The target was an aminopeptidase from Deinococcus, possibly just one domain of it. Its binding site spanned strands, short helices and loops, with both charged and hydrophobic side chains.

Target sequence: MSKVLASTQLPDGTTLSFDAGFDPPLNIHFLDVYREGQEDPVFESLFHHPGGRFAYSIADLTADVTRLAGRPLPELTAAIIALGPVPNEVRDLGRL

Starting binder, a 117-residue nanobody: EVQLVESGGGLVQPGRSLTLSCAASGFTVSDTRLGWYRQAPGKQRELVAAIRGENIVYADSVKGRFTISRDNAKNSIYLQMNSLRPEDTALYYCAAYFYSSPSFYYWGQGTQVTVSS

Structure prediction before any mutation:
């Protein structure tokens, strides 16, 4: 599975970490989001299906990133799109 | 050492039931995202069901027929498959998804389910 890692600081000073990409076994995009210092994710796209559909698109991912970060993170979504179906690649963008 | 060992596959007639088991070792199932996946010949592997904590998701094709469950004391997950159809024929995998950096799946070897008259 190929993924992009990034983080951003929210206005309240907390850090969110994004672990996102494309899951070839499931043929879907995914987004897992963590708050700094917590072991459980605060968001998992696998268990979040707005509109009832299973598939999770880059558009769905972009909307959720924007909502969770409070702003768009275009570097993150661009990097996910650039991965394509390349297996086992990890790109760490650092803090955005 | 992480291990996932599936069992319970077999040949069954349409309309019958099977229970698949996945015994885990090397980690605690109660805190882990685990799931059942399947791959039919010539098709992509697909999610059947997944569980983490109290969250459960099912693929649309199995809702109402399949039930995933977890037994923390036995460190295992199960898949109850009712009303089996020929389309359910596949190699069924148990998998764990680890949220480490980088995140990754750990896959079992699979157990074959064949639904045929």
């Amino acid at each position: 599975m190929s993924k992009v890692l990034a983080s951003t600081q929210l206005p309240d000073g907390t850090t969110l970490s994004f672990d996102a990409g494309f899951d070839p076994p499931l043929n879907i995009h995914f987004l897992d989001v963590y708050r700094e210092g917590q072991e459980d994710p605060v968001f998992e796209s696998l268990f979040h299906h707005p509109g009832g559909r299973f598939a999770y698109s880059i558009a769905d991912l972009t909307a959720d990133v924007t909502r969770l970060a409070g702003r768009p993170l275009p570097e993150l979504t661009a990097a996910i799109i650039a991965l394509g179906p390349v297996p086992n690649e990890v790109r760490d963008l650092g803090r955005l | 050492e992480v291990q996932l060992v599936e069992s319970g596959g077999g040949l069954v007639q349409p309309g019958r039931s099977l229970t698949l088991s996945c015994a885990a070792s090397g980690f605690t199932v109660s805190d882990t995202r685990l799931g059942w996946y399947r791959q039919a010949p010539g098709k992509q592997r697909e999610l059947v069901a997944a569980i983490r904590g109290e969250n459960i998701v099912y693929a649309d094709s199995v809702k109402g027929r399949f039930t995933i469950s977890r037994d923390n004391a036995k460190n295992s997950i199960y898949l109850q498959m009712n009303s089996l159809r020929p389309e359910d024929t596949a190699l069924y995998y148990c998998a764990a998804y680890f949220y480490s950096s980088p995140s990754f799946y750990y896959w079992g070897q699979g157990t074959q389910v064949t639904v045929s008259s």

Residues are numbered sequentially along each chain, not by an antibody scheme. All structures and binding effects were computed rather than measured, so they may be mistaken.

In the starting model, the binder's CDR1 reached target D32 and E44, CDR2 gathered around target F47, and CDR3 extended from target Y34 to the target's N-terminus. Each step was made on, and compared with, the best design so far, called the parent sequence.

Step 1 combined V57T in CDR2 with Y97H in CDR3 and was predicted to diminish binding. Threonine kept valine's contact with target F47 and added L46. Binder Y97 had touched target M1 and hydrogen-bonded to D32, whereas the shorter histidine had no lasting partner. That loss seemed the likelier cause, though neither replacement was tested alone.

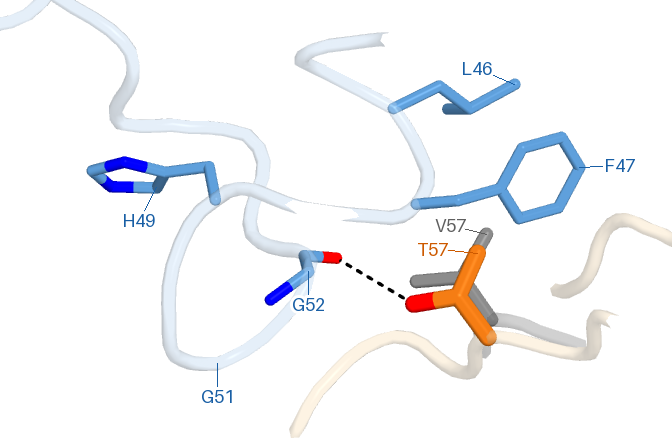
V57T near target L46 and F47, with the old side chain gray, the new one orange and target residues blue. Dashes in these pictures mark polar contacts in a single prediction; only those that persist from model to model count as bonds in the text.

In step 2, D31S in CDR1 left predicted binding about the same. Neither aspartate nor serine made steady contact with the target, so this negative charge apparently mattered little. The parent sequence stayed.

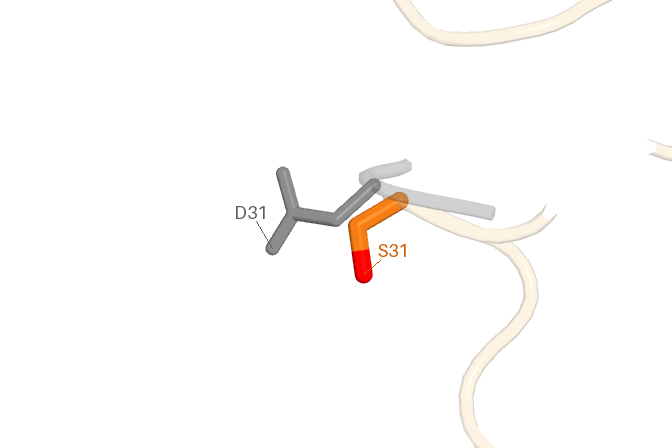
D31S, with no target residue close enough to draw.

R33M in CDR1 and Y99M in CDR3, paired in step 3, were predicted to diminish binding greatly. Binder R33 had formed salt bridges with target D32 and E44 while resting on L46 and F47. Binder Y99 had lain against target D32 and Y34 and hydrogen-bonded to E44. Methionine could replace none of the polar interactions, perhaps explaining why the variant could not be reliably placed on the target.

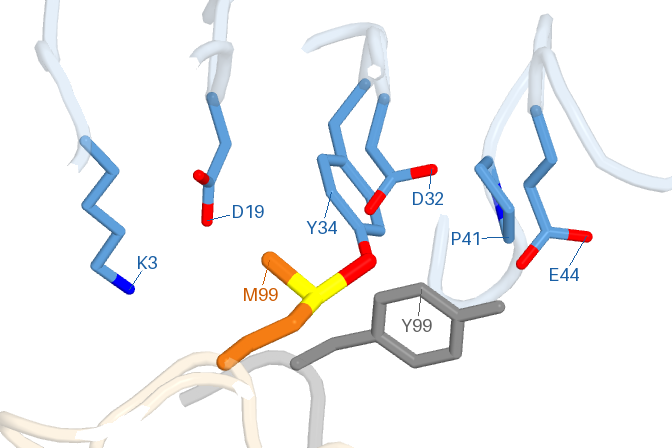
Y99M among target D19, D32, Y34 and E44.

For step 4, A50M and I51F in CDR2, the prediction was sharply diminished binding. Binder A50 had sat against target F47, which I51 only grazed. No dependable complex emerged, so crowding by the two larger side chains was only a plausible explanation.

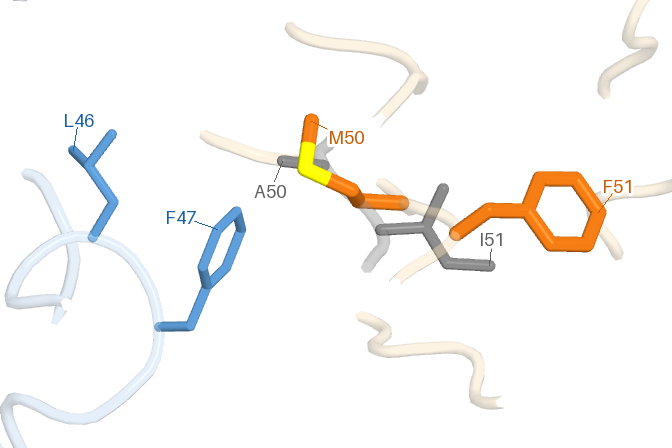
A50M and I51F beside target L46 and F47.

Step 5 joined R52Y in CDR2 to F104P in CDR3, and predicted binding again fell steeply. Binder R52 had formed a salt bridge with target E44 and lain along P41 and F47, while binder F104 brushed target M1 and K3. Tyrosine removed a charge and proline may have distorted CDR3, but the variant's placement was too uncertain to show either effect.

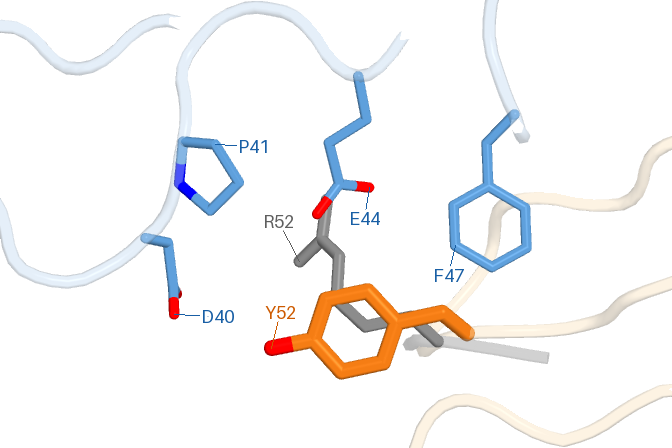
R52Y near target D40, P41, E44 and F47.

Step 6 tried D31S with G53R in CDR2, and the pair was predicted to boost binding. Binder S31 still had no steady partner. Glycine 53 had none either, but arginine reached target D40 and formed a salt bridge. Because D31S alone had been neutral, the gain probably came from G53R. Both replacements entered the parent sequence.

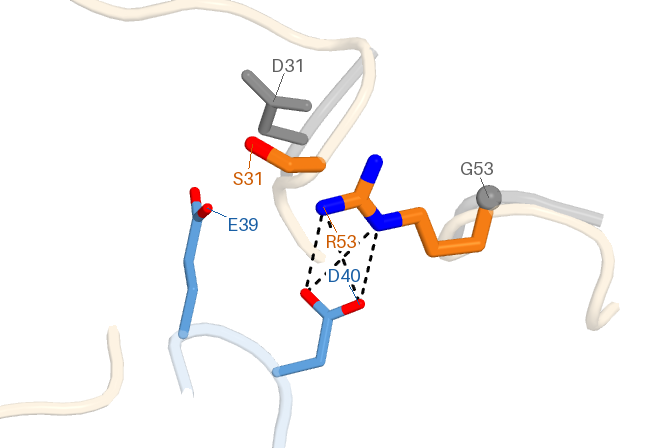
G53R and D31S, with target E39 and D40.

With V57Y and the CDR3 replacement S103Y in step 7, predicted binding hardly moved. Binder Y57 kept target L46 and F47 and exchanged P50 for L26. Binder S103 had skimmed target M1, K3 and D19, whereas tyrosine leaned on V90. Hydrogen bonds were both gained and lost elsewhere, possibly cancelling out, and neither replacement was kept.

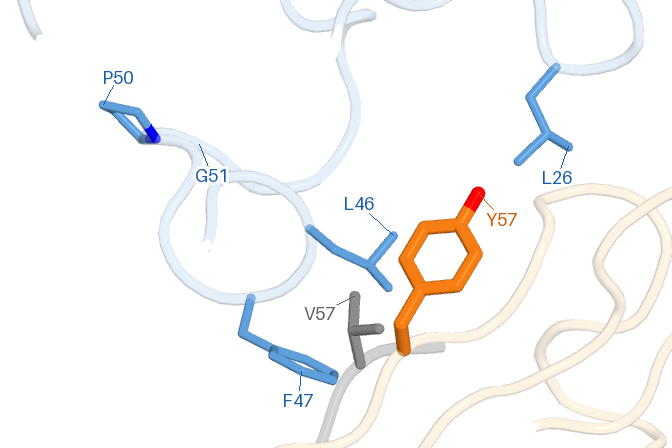
V57Y near target L26, L46, F47 and P50.

R52S and Y99F, in step 8, were predicted to diminish binding. Serine at binder position 52 still touched target F47 but lost arginine's salt bridges to D40 and E44. Binder F99 preserved the contact with target Y34 and added P41. The lost charge pairs offered the simplest explanation, although binder Y105 also lost its hydrogen bond to target D23.

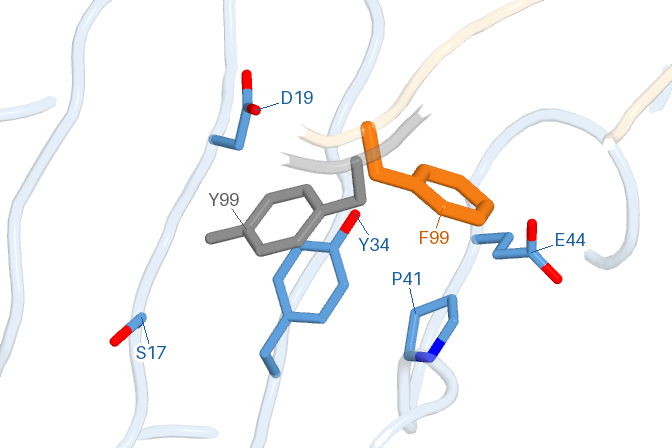
Y99F beside target D19, Y34, P41 and E44.

Step 9 introduced R33Y and R52F, which were predicted to diminish binding severely. In the parent sequence, R33 had rested on target L46 and F47, and R52 had paired with target D40 and E44. Aromatic rings could offer packing but no positive charge for this acidic region, and no trustworthy binding arrangement was found.

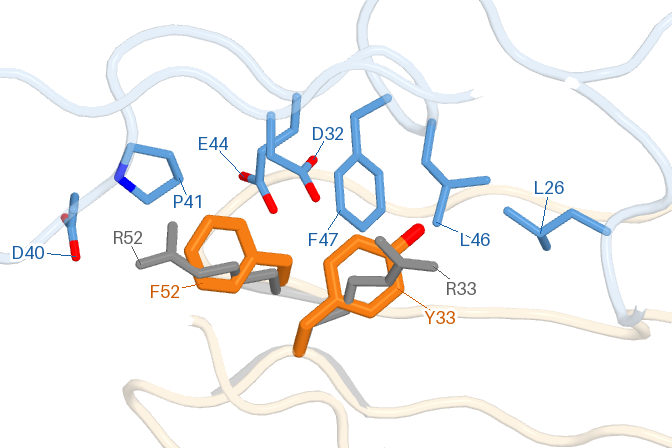
R33Y and R52F laid onto the earlier design's pose, near target D32, D40, E44 and F47.

Two CDR3 replacements, Y99R and S103D, made up step 10 and were predicted to boost binding. Binder R99 retained tyrosine's contact with target Y34 and added a salt bridge to D19. Binder D103 only grazed target N88, replacing serine's faint contacts. Nearby, binder F104 settled against target M1 and K3, and binder Y97 hydrogen-bonded to K3. The salt bridge was a plausible contributor, though its share was not isolated. Both replacements were carried forward.

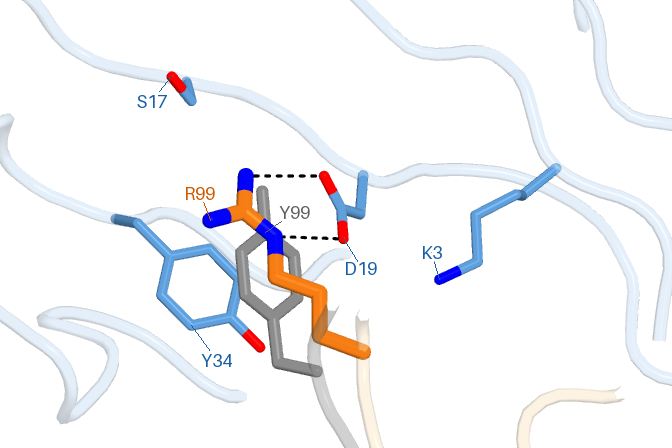
Y99R with target K3, S17, D19 and Y34.

In step 11, R33K was predicted to diminish binding. Lysine kept the salt bridges to target D32 and E44 and the packing against F47, so the contacts did not explain the decline. Arginine's broader charged group may have held the neighbouring acids with better geometry.

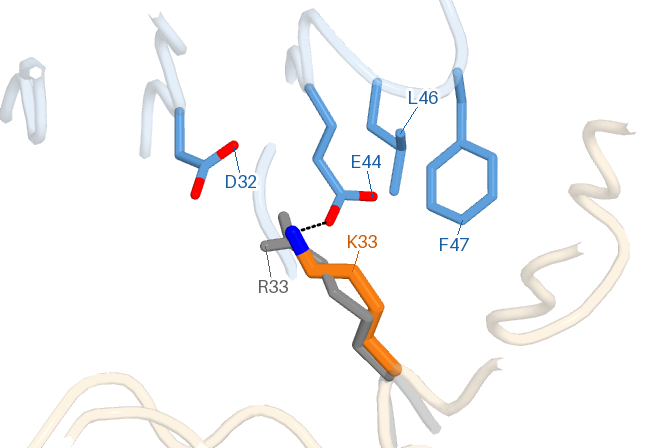
R33K facing target D32, E44, L46 and F47.

Step 12 paired V57P with Y105I in CDR3, for a large predicted loss of binding. Binder V57 had covered target L46 and F47, and binder Y105 had touched target M1. Proline might have disturbed the CDR2 backbone, and isoleucine removed an aromatic ring, but without a credible model of the complex the cause stayed open.

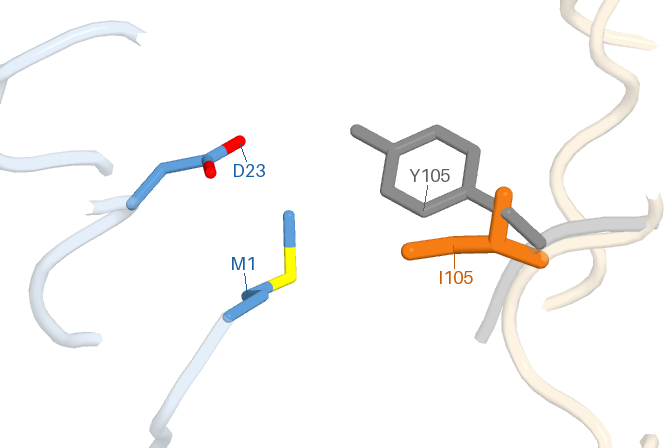
Y105I laid onto the earlier design's pose, beside target M1 and D23.

Together, R99T and Y105H in step 13 diminished predicted binding. Binder T99 still touched target Y34 and made a backbone hydrogen bond to K3, but the salt bridge to D19 was gone. Binder H105 kept the contact with target M1. This fitted a role for positive charge at position 99, without excluding a cost from histidine.

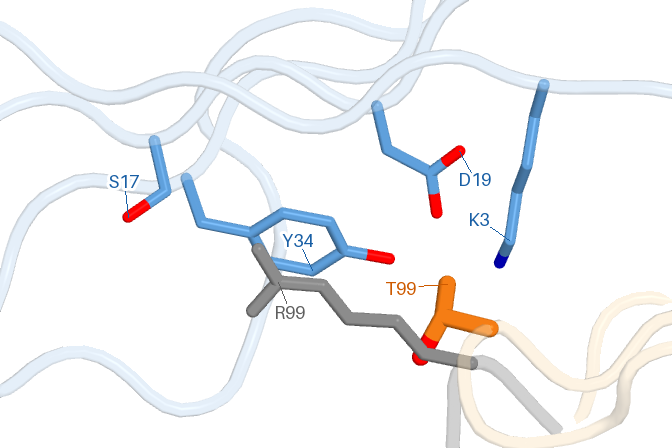
R99T near target K3, D19 and Y34.

A59L in CDR2, step 14, made no appreciable difference to predicted binding. Alanine had only brushed the target's R53, and leucine found no steady contact, so the extra hydrophobic surface apparently went unused. The parent sequence kept alanine.

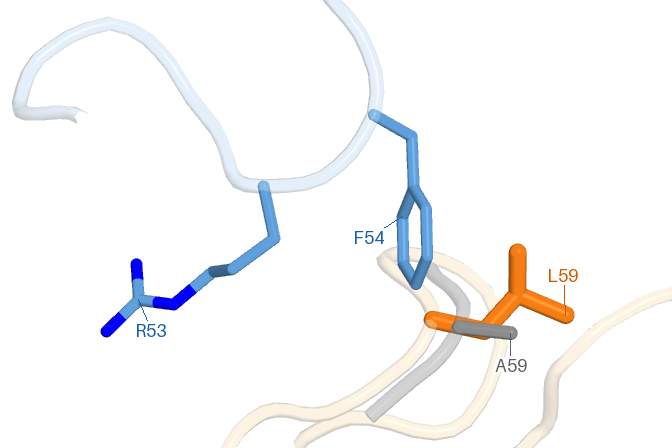
A59L near the target's R53 and F54.

Step 15 combined R33Y with R53D and was predicted to diminish binding drastically. Tyrosine removed the charge that had paired with target D32 and E44, while aspartate put a negative charge where binder R53 had met target D40. Lost attraction and new repulsion could both have contributed, and the variant had no convincing position on the target.

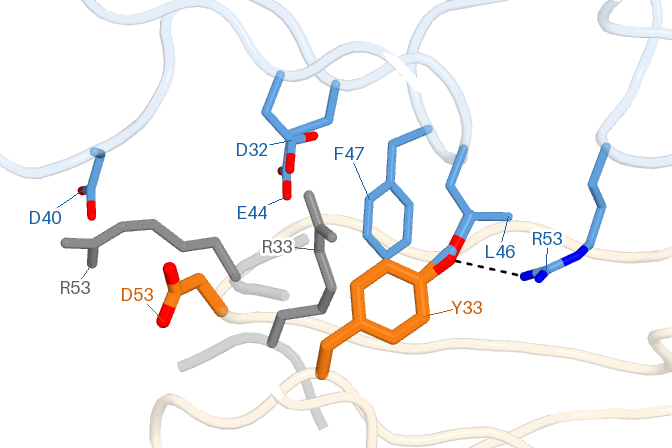
R33Y and R53D in the binder, with target D32, D40, E44 and F47.

After F98L and S100L in step 16, predicted binding was essentially unchanged. Although these CDR3 positions flanked binder R99, neither engaged the target steadily before or after replacement. They were not carried forward.

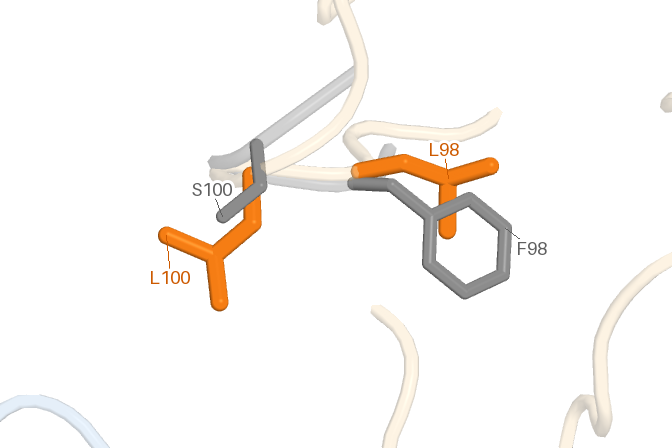
F98L and S100L, with no target residue near enough to show.

Y97R, alone in step 17, was predicted to boost binding. Tyrosine had touched target M1 and hydrogen-bonded to K3, whereas arginine formed salt bridges with target D23 and D32. Binder Y37 and Y105 also gained contact with target P25, and binder R33 regained target L46. A long, positive side chain seemed to suit these acids, which the shorter histidine of step 1 had not engaged. The replacement was kept.

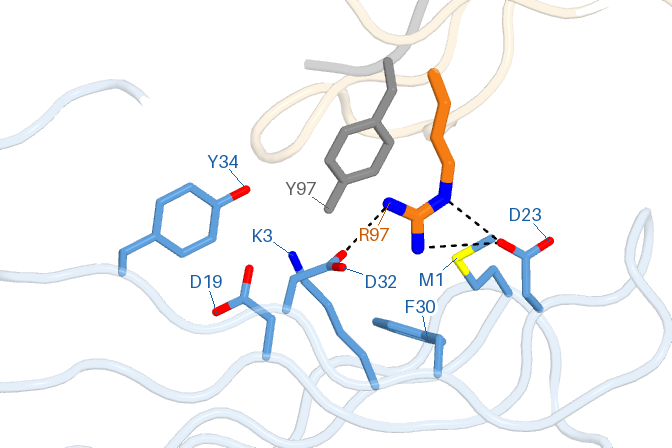
Y97R among target M1, K3, D23 and D32.

The best design overall carried D31S, G53R, Y97R, Y99R and S103D. It was predicted to bind far better than the start, through a confidently modelled interface.

Final sequence: EVQLVESGGGLVQPGRSLTLSCAASGFTVSSTRLGWYRQAPGKQRELVAAIRRENIVYADSVKGRFTISRDNAKNSIYLQMNSLRPEDTALYYCAARFRSSPDFYYWGQGTQVTVSS

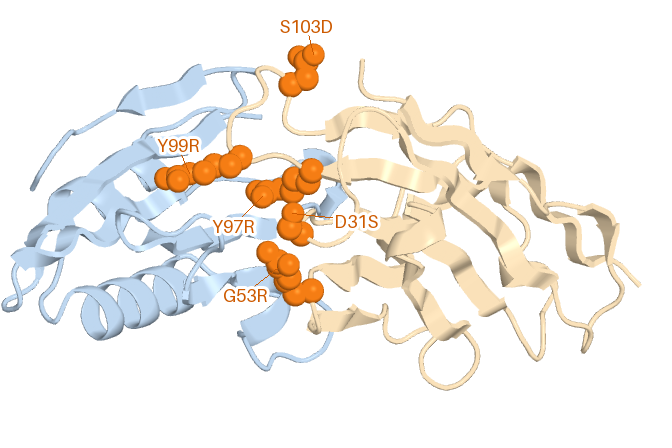
The final complex, with the target pale blue, the binder pale orange and side chains differing from the start as orange spheres.

The predictions favored a binder that met this target's acidic residues with arginines: R33 for target D32 and E44, R52 for D40 and E44, R53 for D40, R97 for D23 and D32, and R99 for D19. The evidence was most direct at binder position 97 and at 33, where even lysine fell short.

The favored design also covered the hydrophobic parts of the site. Its compact A50, N55 and V57 surrounded target F47, its framework Y37, L47 and W107 lay over target P25 and L26, and its aromatic F104 and Y105 rested on the target's N-terminus. Binder positions 31, 59, 98 and 100 tolerated the replacements tried. The predictions argued against exchanging the interface arginines for neutral or acidic residues and, more tentatively because the replacements came in pairs, against added bulk at binder positions 50 and 51 or proline at 57 and 104.